# Mutating a minibinder against ZapA

The target is cell division protein ZapA from Bacillales.

Target sequence: MSDGQKTKTTVDIYGQQFTIVGDESKSHMRHVASIVDDKMREINEKNPYLDINKLAVLTAVNVVHDYLKLKEELERLKGQIKEKD

Starting binder: MEIKISDGFSFEIDEDNNELTFKIDDIENVEEYLMKLLKIMMQNEKVSILALFVMTFLVEKFIEEEEEQ

A model of the two together, with the target as the first chain:
Amino acid sequence: MSDGQKTKTTVDIYGQQFTIVGDESKSHMRHVASIVDDKMREINEKNPYLDINKLAVLTAVNVVHDYLKLKEELERLKGQIKEKD
Amino acid sequence: MEIKISDGFSFEIDEDNNELTFKIDDIENVEEYLMKLLKIMMQNEKVSILALFVMTFLVEKFIEEEEEQ
Repeated sequence: MSDGQKTKTTVDIYGQQFTIVGDESKSHMRHVASIVDDKMREINEKNPYLDINKLAVLTAVNVVHDYLKLKEELERLKGQIKEKD
Repeated sequence: MEIKISDGFSFEIDEDNNELTFKIDDIENVEEYLMKLLKIMMQNEKVSILALFVMTFLVEKFIEEEEEQ
């Protein structure tokens, strides 16, 4: 049986309400929304007085930075495994 | 607004209703997807939070797939 049903979930991010439609569960979408909310609030503590959209952009830059650091570390670890062979 | 990043990654944002519809089947190009999303949110402030949501979702999905290996 194919599962093509989309899930419609309401989440709150930084005091605003959004509707997310996709193939993921409601609990997963809310989990991601909570991560976004946490990151935005953390960045706001270090960068007060930004409007919400500039705060979102700065938070996005941090998400990219964290991903690139993670990818670099994973590639380093994978390279160490290959050399031990 | 409707944005197709690849055959396996697209999203549509209804700015008037704060609604995001998205489909992500292919995560092989996470860095490319993240950079395109960042460019979009810099060009359109009204979609910045939802674009950030998609970016965070991509990273979390990447982490999940790495943990499964």

Every structure here is computed, and every effect on binding is a prediction from the modelled interface rather than a measurement.

## 1. L to I at position 20, F to E at position 62

The binder's strand residue L20 pairs its backbone with target T19 and V21 and touches target I20, while helical F62 lies against target Y67, L70 and L74. Carrying these mutations, the binder is predicted to interact more weakly than the starting design, which remains the baseline. The isoleucine keeps its predecessor's contacts, but E62 reaches only Y67. A charged side chain probably suits the two leucines poorly.

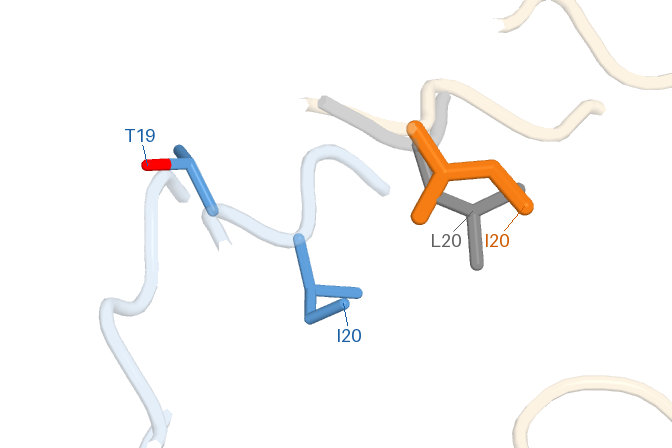
L to I at position 20 beside target T19 and I20, with the old side chain gray, the new one orange and target residues blue. Throughout, dashed lines are the polar contacts of just the one model drawn; a bond that most other predictions lack is treated as absent in the text.

## 2. F to I at position 22, L to I at position 38

Binder F22 touches target I20 and hydrogen-bonds to the V21 backbone; L38, in the first helix, touches target V61. The modelled interface is plausibly as stable as before, so the baseline stays. I22 keeps only the backbone bond, and I38 shifts to target V64. New nonpolar contacts elsewhere may offset the loss.

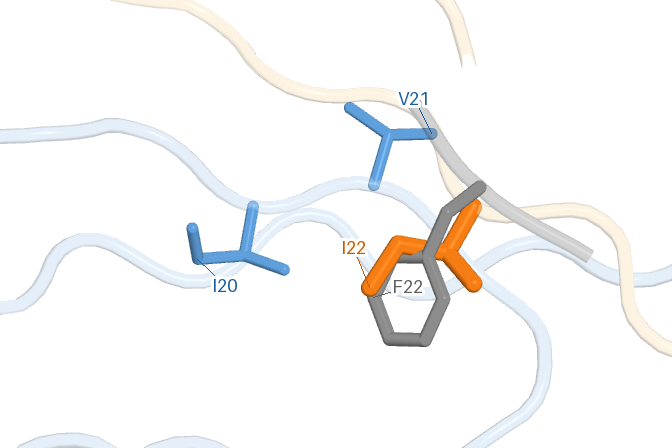
F to I at position 22, with target I20 and V21.

## 3. L to H at position 20, M to N at position 41

Binder L20 rests on target I20, and M41 covers target A56, V57 and A60. For this binder, the mutations greatly hinder predicted binding and are dropped. H20 keeps the strand pairing but turns to target F18, while N41 has no stable partner. Both put polar groups at nonpolar sites, so either could be responsible.

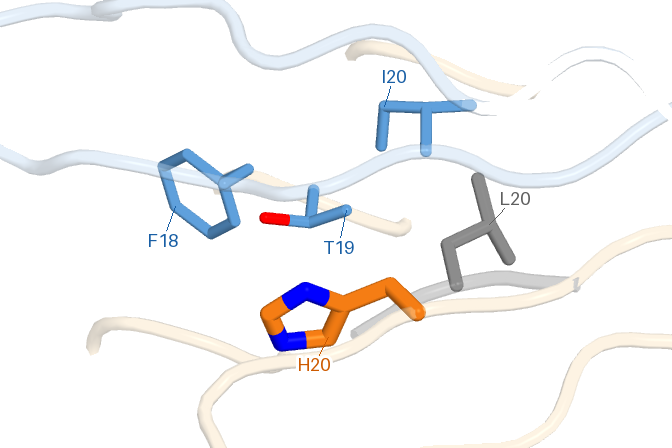
L to H at position 20, with target F18, T19 and I20.

## 4. E to L at position 19, E to V at position 60

Binder E19 touches target T19 and V21, and E60, in the second helix, touches target I35. The predicted binding verdict is steady, and the baseline stands. L19 retains T19, and V60 moves to target V32. Neither glutamate's charge seems essential.

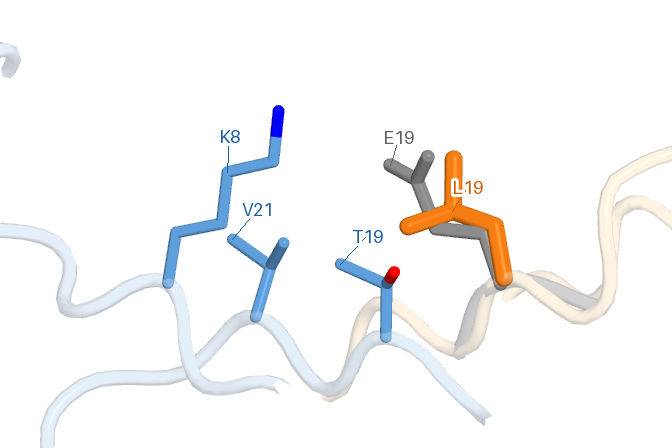
E to L at position 19, with target K8, T19 and V21.

## 5. V to Y at position 30, L to H at position 52

Binder V30 touches target Y67, while L52 nestles among target V36, M40, A56, T59 and A60. With these mutations, predicted binding weakens, and neither is kept. Y30 still meets Y67. H52 gains a hydrogen bond to T59 but loses M40 and A56, probably a poor trade in a largely nonpolar pocket.

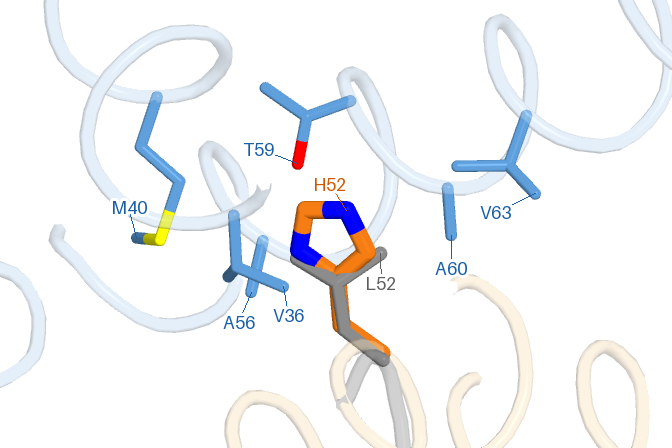
L to H at position 52, with target V36, M40, A56, T59, A60 and V63.

## 6. E to Y at position 31, F to W at position 57

Binder E31 touches target L68 and forms a salt bridge with K71; F57 lies against target E24, H28 and V32. The mutant's predicted interaction matches that of the baseline, which stays. Y31 trades the salt bridge for contact with target Y67, and W57 loses H28. Added aromatic surface may balance these losses.

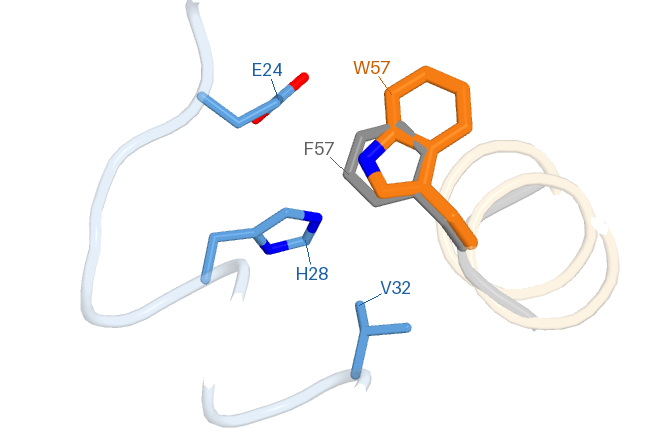
F to W at position 57, with target E24, H28 and V32.

## 7. T to F at position 21, F to W at position 53

Binder T21 touches target V21, and F53 sits among target I20, M29, V32 and A33. The computed interface is plausibly just as stable, leaving the baseline unchanged. F21 keeps V21, while W53 adds target V36 and a hydrogen bond to the M29 backbone. The pocket appears to accept a larger ring without rewarding it.

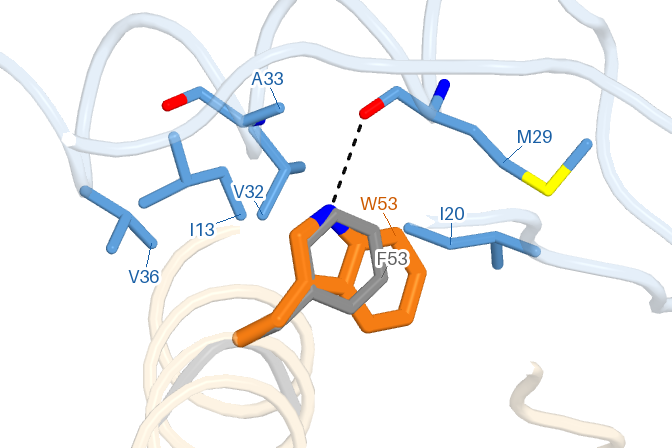
F to W at position 53, with target I13, I20, M29, V32, A33 and V36.

## 8. L to V at position 52, F to L at position 53

These binder neighbours fill adjoining pockets, L52 reaching target M40 and F53 reaching target M29. The mutations hinder predicted binding and are discarded. V52 loses M40, and L53 exchanges M29 for target I13. The smaller side chains probably leave the pockets underfilled.

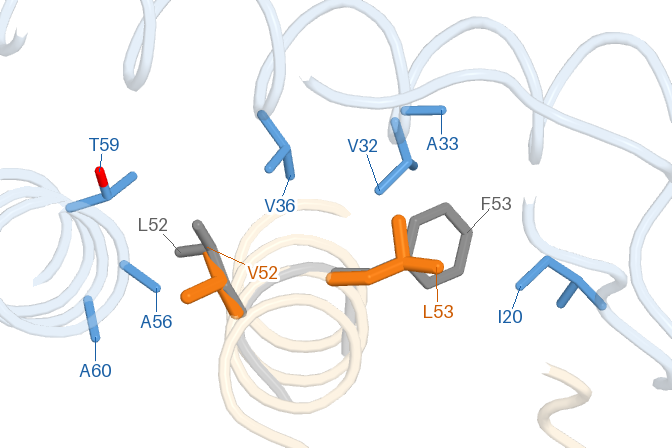
L to V at position 52 and F to L at position 53, with target I20, V32, A33, V36, A56, T59 and A60.

## 9. F to W at position 62, E to V at position 64

Binder F62 covers target Y67, L70 and L74, whereas E64 only grazes target H28. Predicted binding comes out improved, and this mutant becomes the baseline. W62 keeps those partners and adds target K71; V64 makes no lasting contact. The broader ring plausibly covers this helical surface better, though removing the glutamate, or new contacts from binder F22, could contribute.

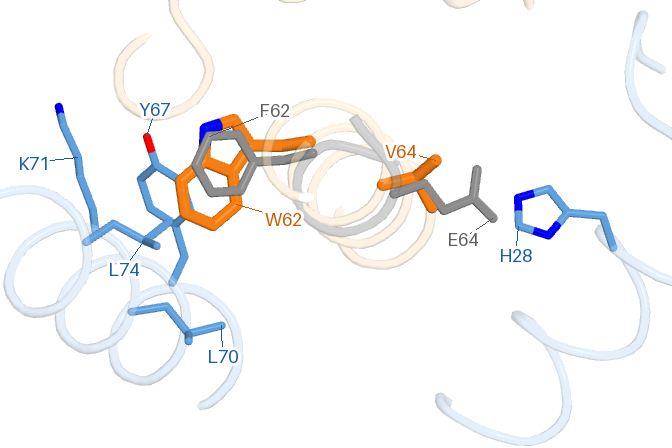
F to W at position 62 and E to V at position 64, with target H28, Y67, L70, K71 and L74.

## 10. L to Q at position 20, M to L at position 41

Binder L20 touches target I20, and M41 spans target A56, V57 and A60. With these mutations, predicted binding weakens sharply, so the baseline stays. Q20 turns to target F18, binder N18 loses its backbone hydrogen bonds to the target, and L41 misses A60. As with histidine, a polar residue at 20 may unsettle the strand, but again position 41 changes too.

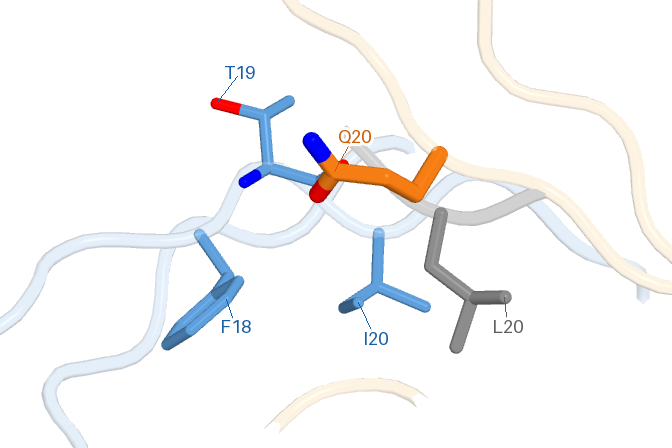
L to Q at position 20, with target F18, T19 and I20.

## 11. I to L at position 5, N to W at position 18

Binder I5 has no regular target partner. N18 touches target F18 and hydrogen-bonds to the backbone at Q17 and T19. The mutant is predicted to interact more strongly than the baseline and replaces it. L5 stays clear of the target; W18 gives up the Q17 bond but keeps the rest, and binder E19 gains a salt bridge to target K8. An aromatic ring against F18 is a plausible benefit, although neither mutation is tested alone.

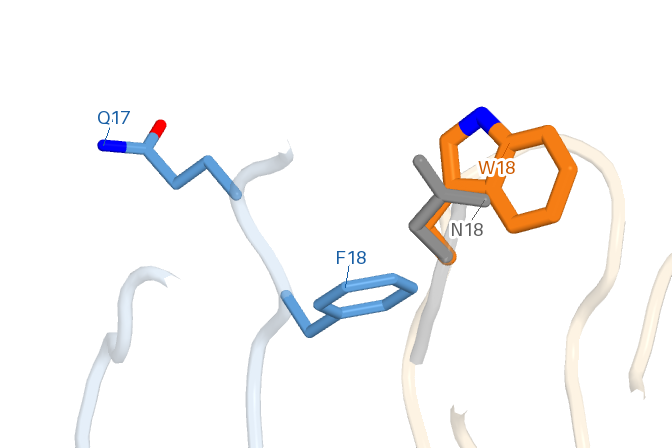
N to W at position 18, with target Q17 and F18.

## 12. D to E at position 16, F to Y at position 22

Binder D16 sits in a loop without persistent target contacts, while F22 now touches target I20, V21 and M29. The modelled interface is plausibly far less stable, and both mutations are dropped. The mutant cannot be placed reliably on the target, so its contacts offer no explanation. One guess is that tyrosine's hydroxyl suits this nonpolar site poorly.

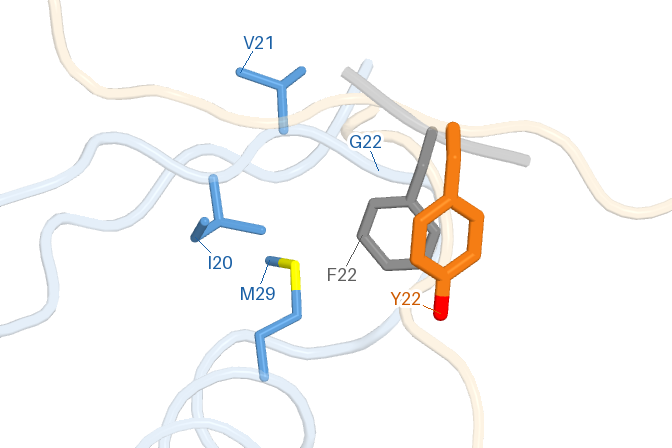
F to Y at position 22, laid onto the baseline's pose, with target I20, V21, G22 and M29.

## 13. T to M at position 56, E to W at position 60

Binder T56 touches target V32, I35 and V36, and E60 touches I35. The mutations are predicted to be binding-neutral and are not kept. M56 adds target V63, while W60 leaves I35 for target H28, H31 and V32. This region seems to have room for bulk, but wider contact brings no evident gain.

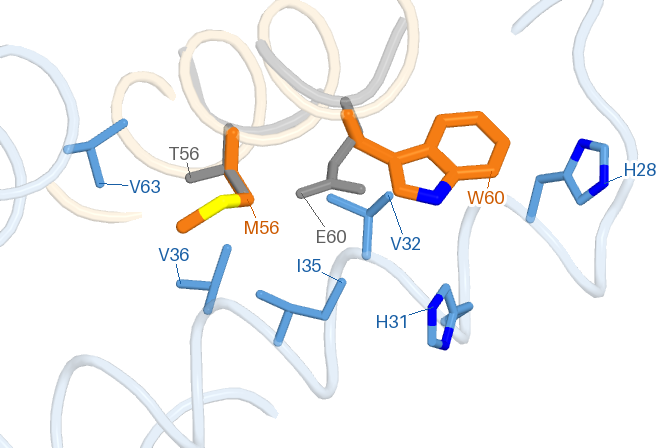
T to M at position 56 and E to W at position 60, with target H28, H31, V32, I35, V36 and V63.

## 14. M to F at position 55, E to R at position 66

Binder M55 touches target A60; E66 touches target L74 and forms a salt bridge with K78. The predicted verdict is worsened binding, so the baseline stands. F55 adds target V63 and V64, but R66 loses the bridge and only brushes L74. Reversing the charge near a lysine is the likelier cause, though the ring could also crowd its site.

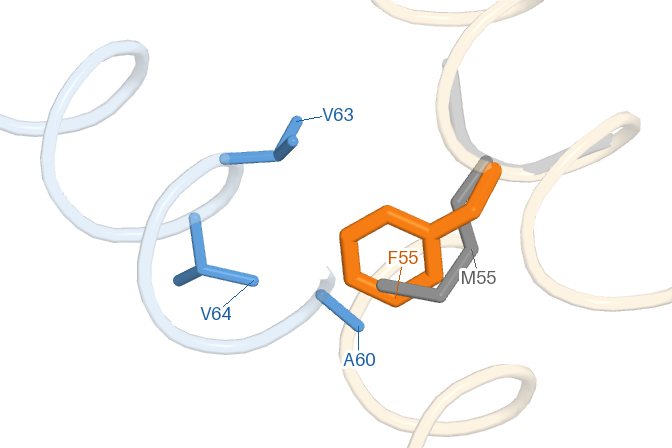
M to F at position 55, with target A60, V63 and V64.

## 15. E to N at position 60, I to V at position 63

Binder E60 rests on target I35, and I63 on target L70. With these mutations, predicted binding falls steeply, and neither is kept. Both shorter side chains hardly reach the target. Since mutants with valine or tryptophan at 60 hold steady, lost charge is an unlikely cause; asparagine's poor fit or the thinner contact with L70 is more plausible.

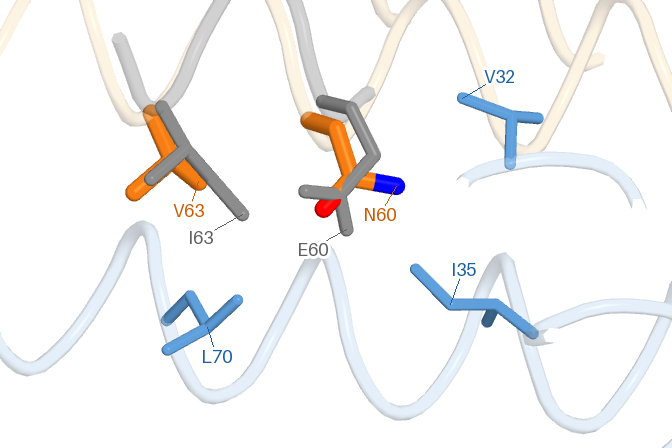
E to N at position 60 and I to V at position 63, with target V32, I35 and L70.

## 16. S to T at position 48, K to N at position 61

Binder S48 hydrogen-bonds to target N53, and K61 forms a salt bridge with target E24. The mutant's predicted interaction is much weaker than that of the baseline, which stays. T48 keeps its bond, N61 swaps the bridge for a hydrogen bond to target H28, and binder E19 loses its bridge to target K8. Lost charge pairing may explain the drop, though threonine's branching could also strain the helix.

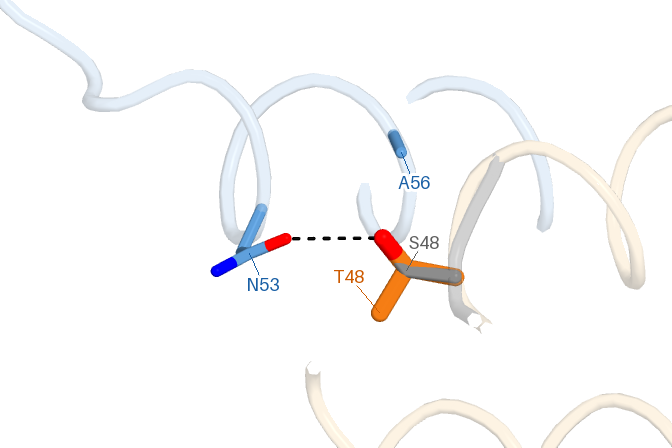
S to T at position 48, with target N53 and A56.

## 17. I to M at position 49, L to M at position 52

Binder I49 sits among target I13, F18, M40 and I52, beside the pocket that L52 fills. The computed interface is plausibly less stable, and the mutations are dropped. Both methionines keep the same partners, so contacts do not explain the result. Their greater flexibility may make them costlier to fix in place.

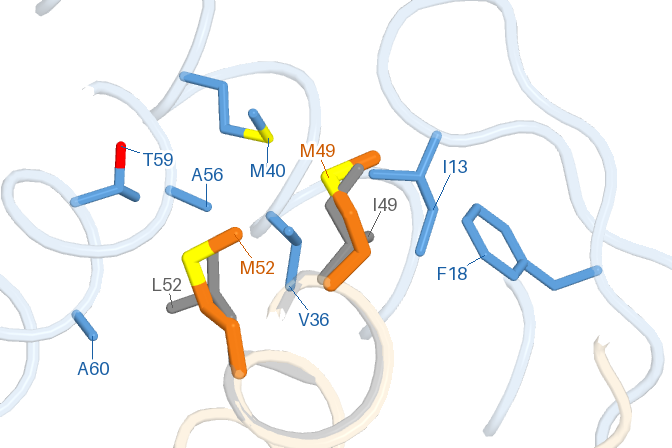
I to M at position 49 and L to M at position 52, with target I13, F18, V36, M40, A56, T59 and A60.

## What ZapA wants from a binder

The best design is mutant 11, predicted to bind better than the start through a confidently modelled interface. It carries I to L at position 5, N to W at 18, F to W at 62 and E to V at 64.

Final binder: MEIKLSDGFSFEIDEDNWELTFKIDDIENVEEYLMKLLKIMMQNEKVSILALFVMTFLVEKWIVEEEEQ

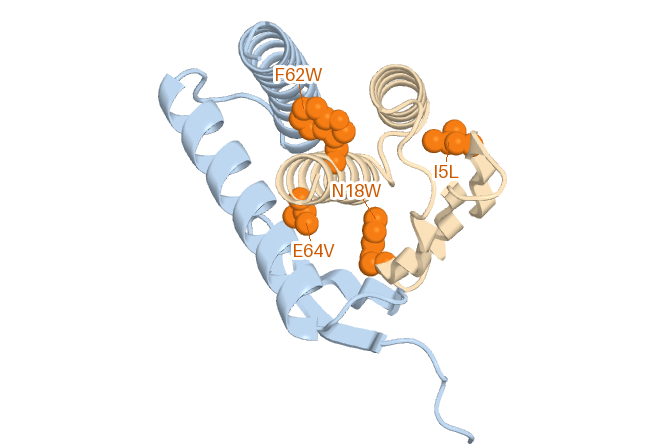
The final complex, with the target pale blue, the binder pale orange and side chains that differ from the start as orange spheres.

The predictions favor a binder strand, positions 18 to 22, paired with target T19 and V21, with tryptophan at 18 against target F18, leucine at 20 and a nonpolar residue at 22. On the helices, they favor methionine at 41, isoleucine at 49, leucine at 52 and an aromatic ring at 53 to fill the nonpolar core. Tryptophan at 62 and isoleucine at 63 cover the patch around target L70. Among polar contacts, they favor serine at 48 by target N53, lysine at 61 facing target E24 and glutamate at 66 facing target K78.

Because mutations come in pairs, each preference is an inference. The predictions argue against polar replacements at 20, 22, 41, 52 or 62, smaller side chains at 52, 53 or 63, and breaking the salt bridges at 61 and 66. Extra bulk at 21, 53, 56, 57 or 60 appears tolerated but brings no predicted gain.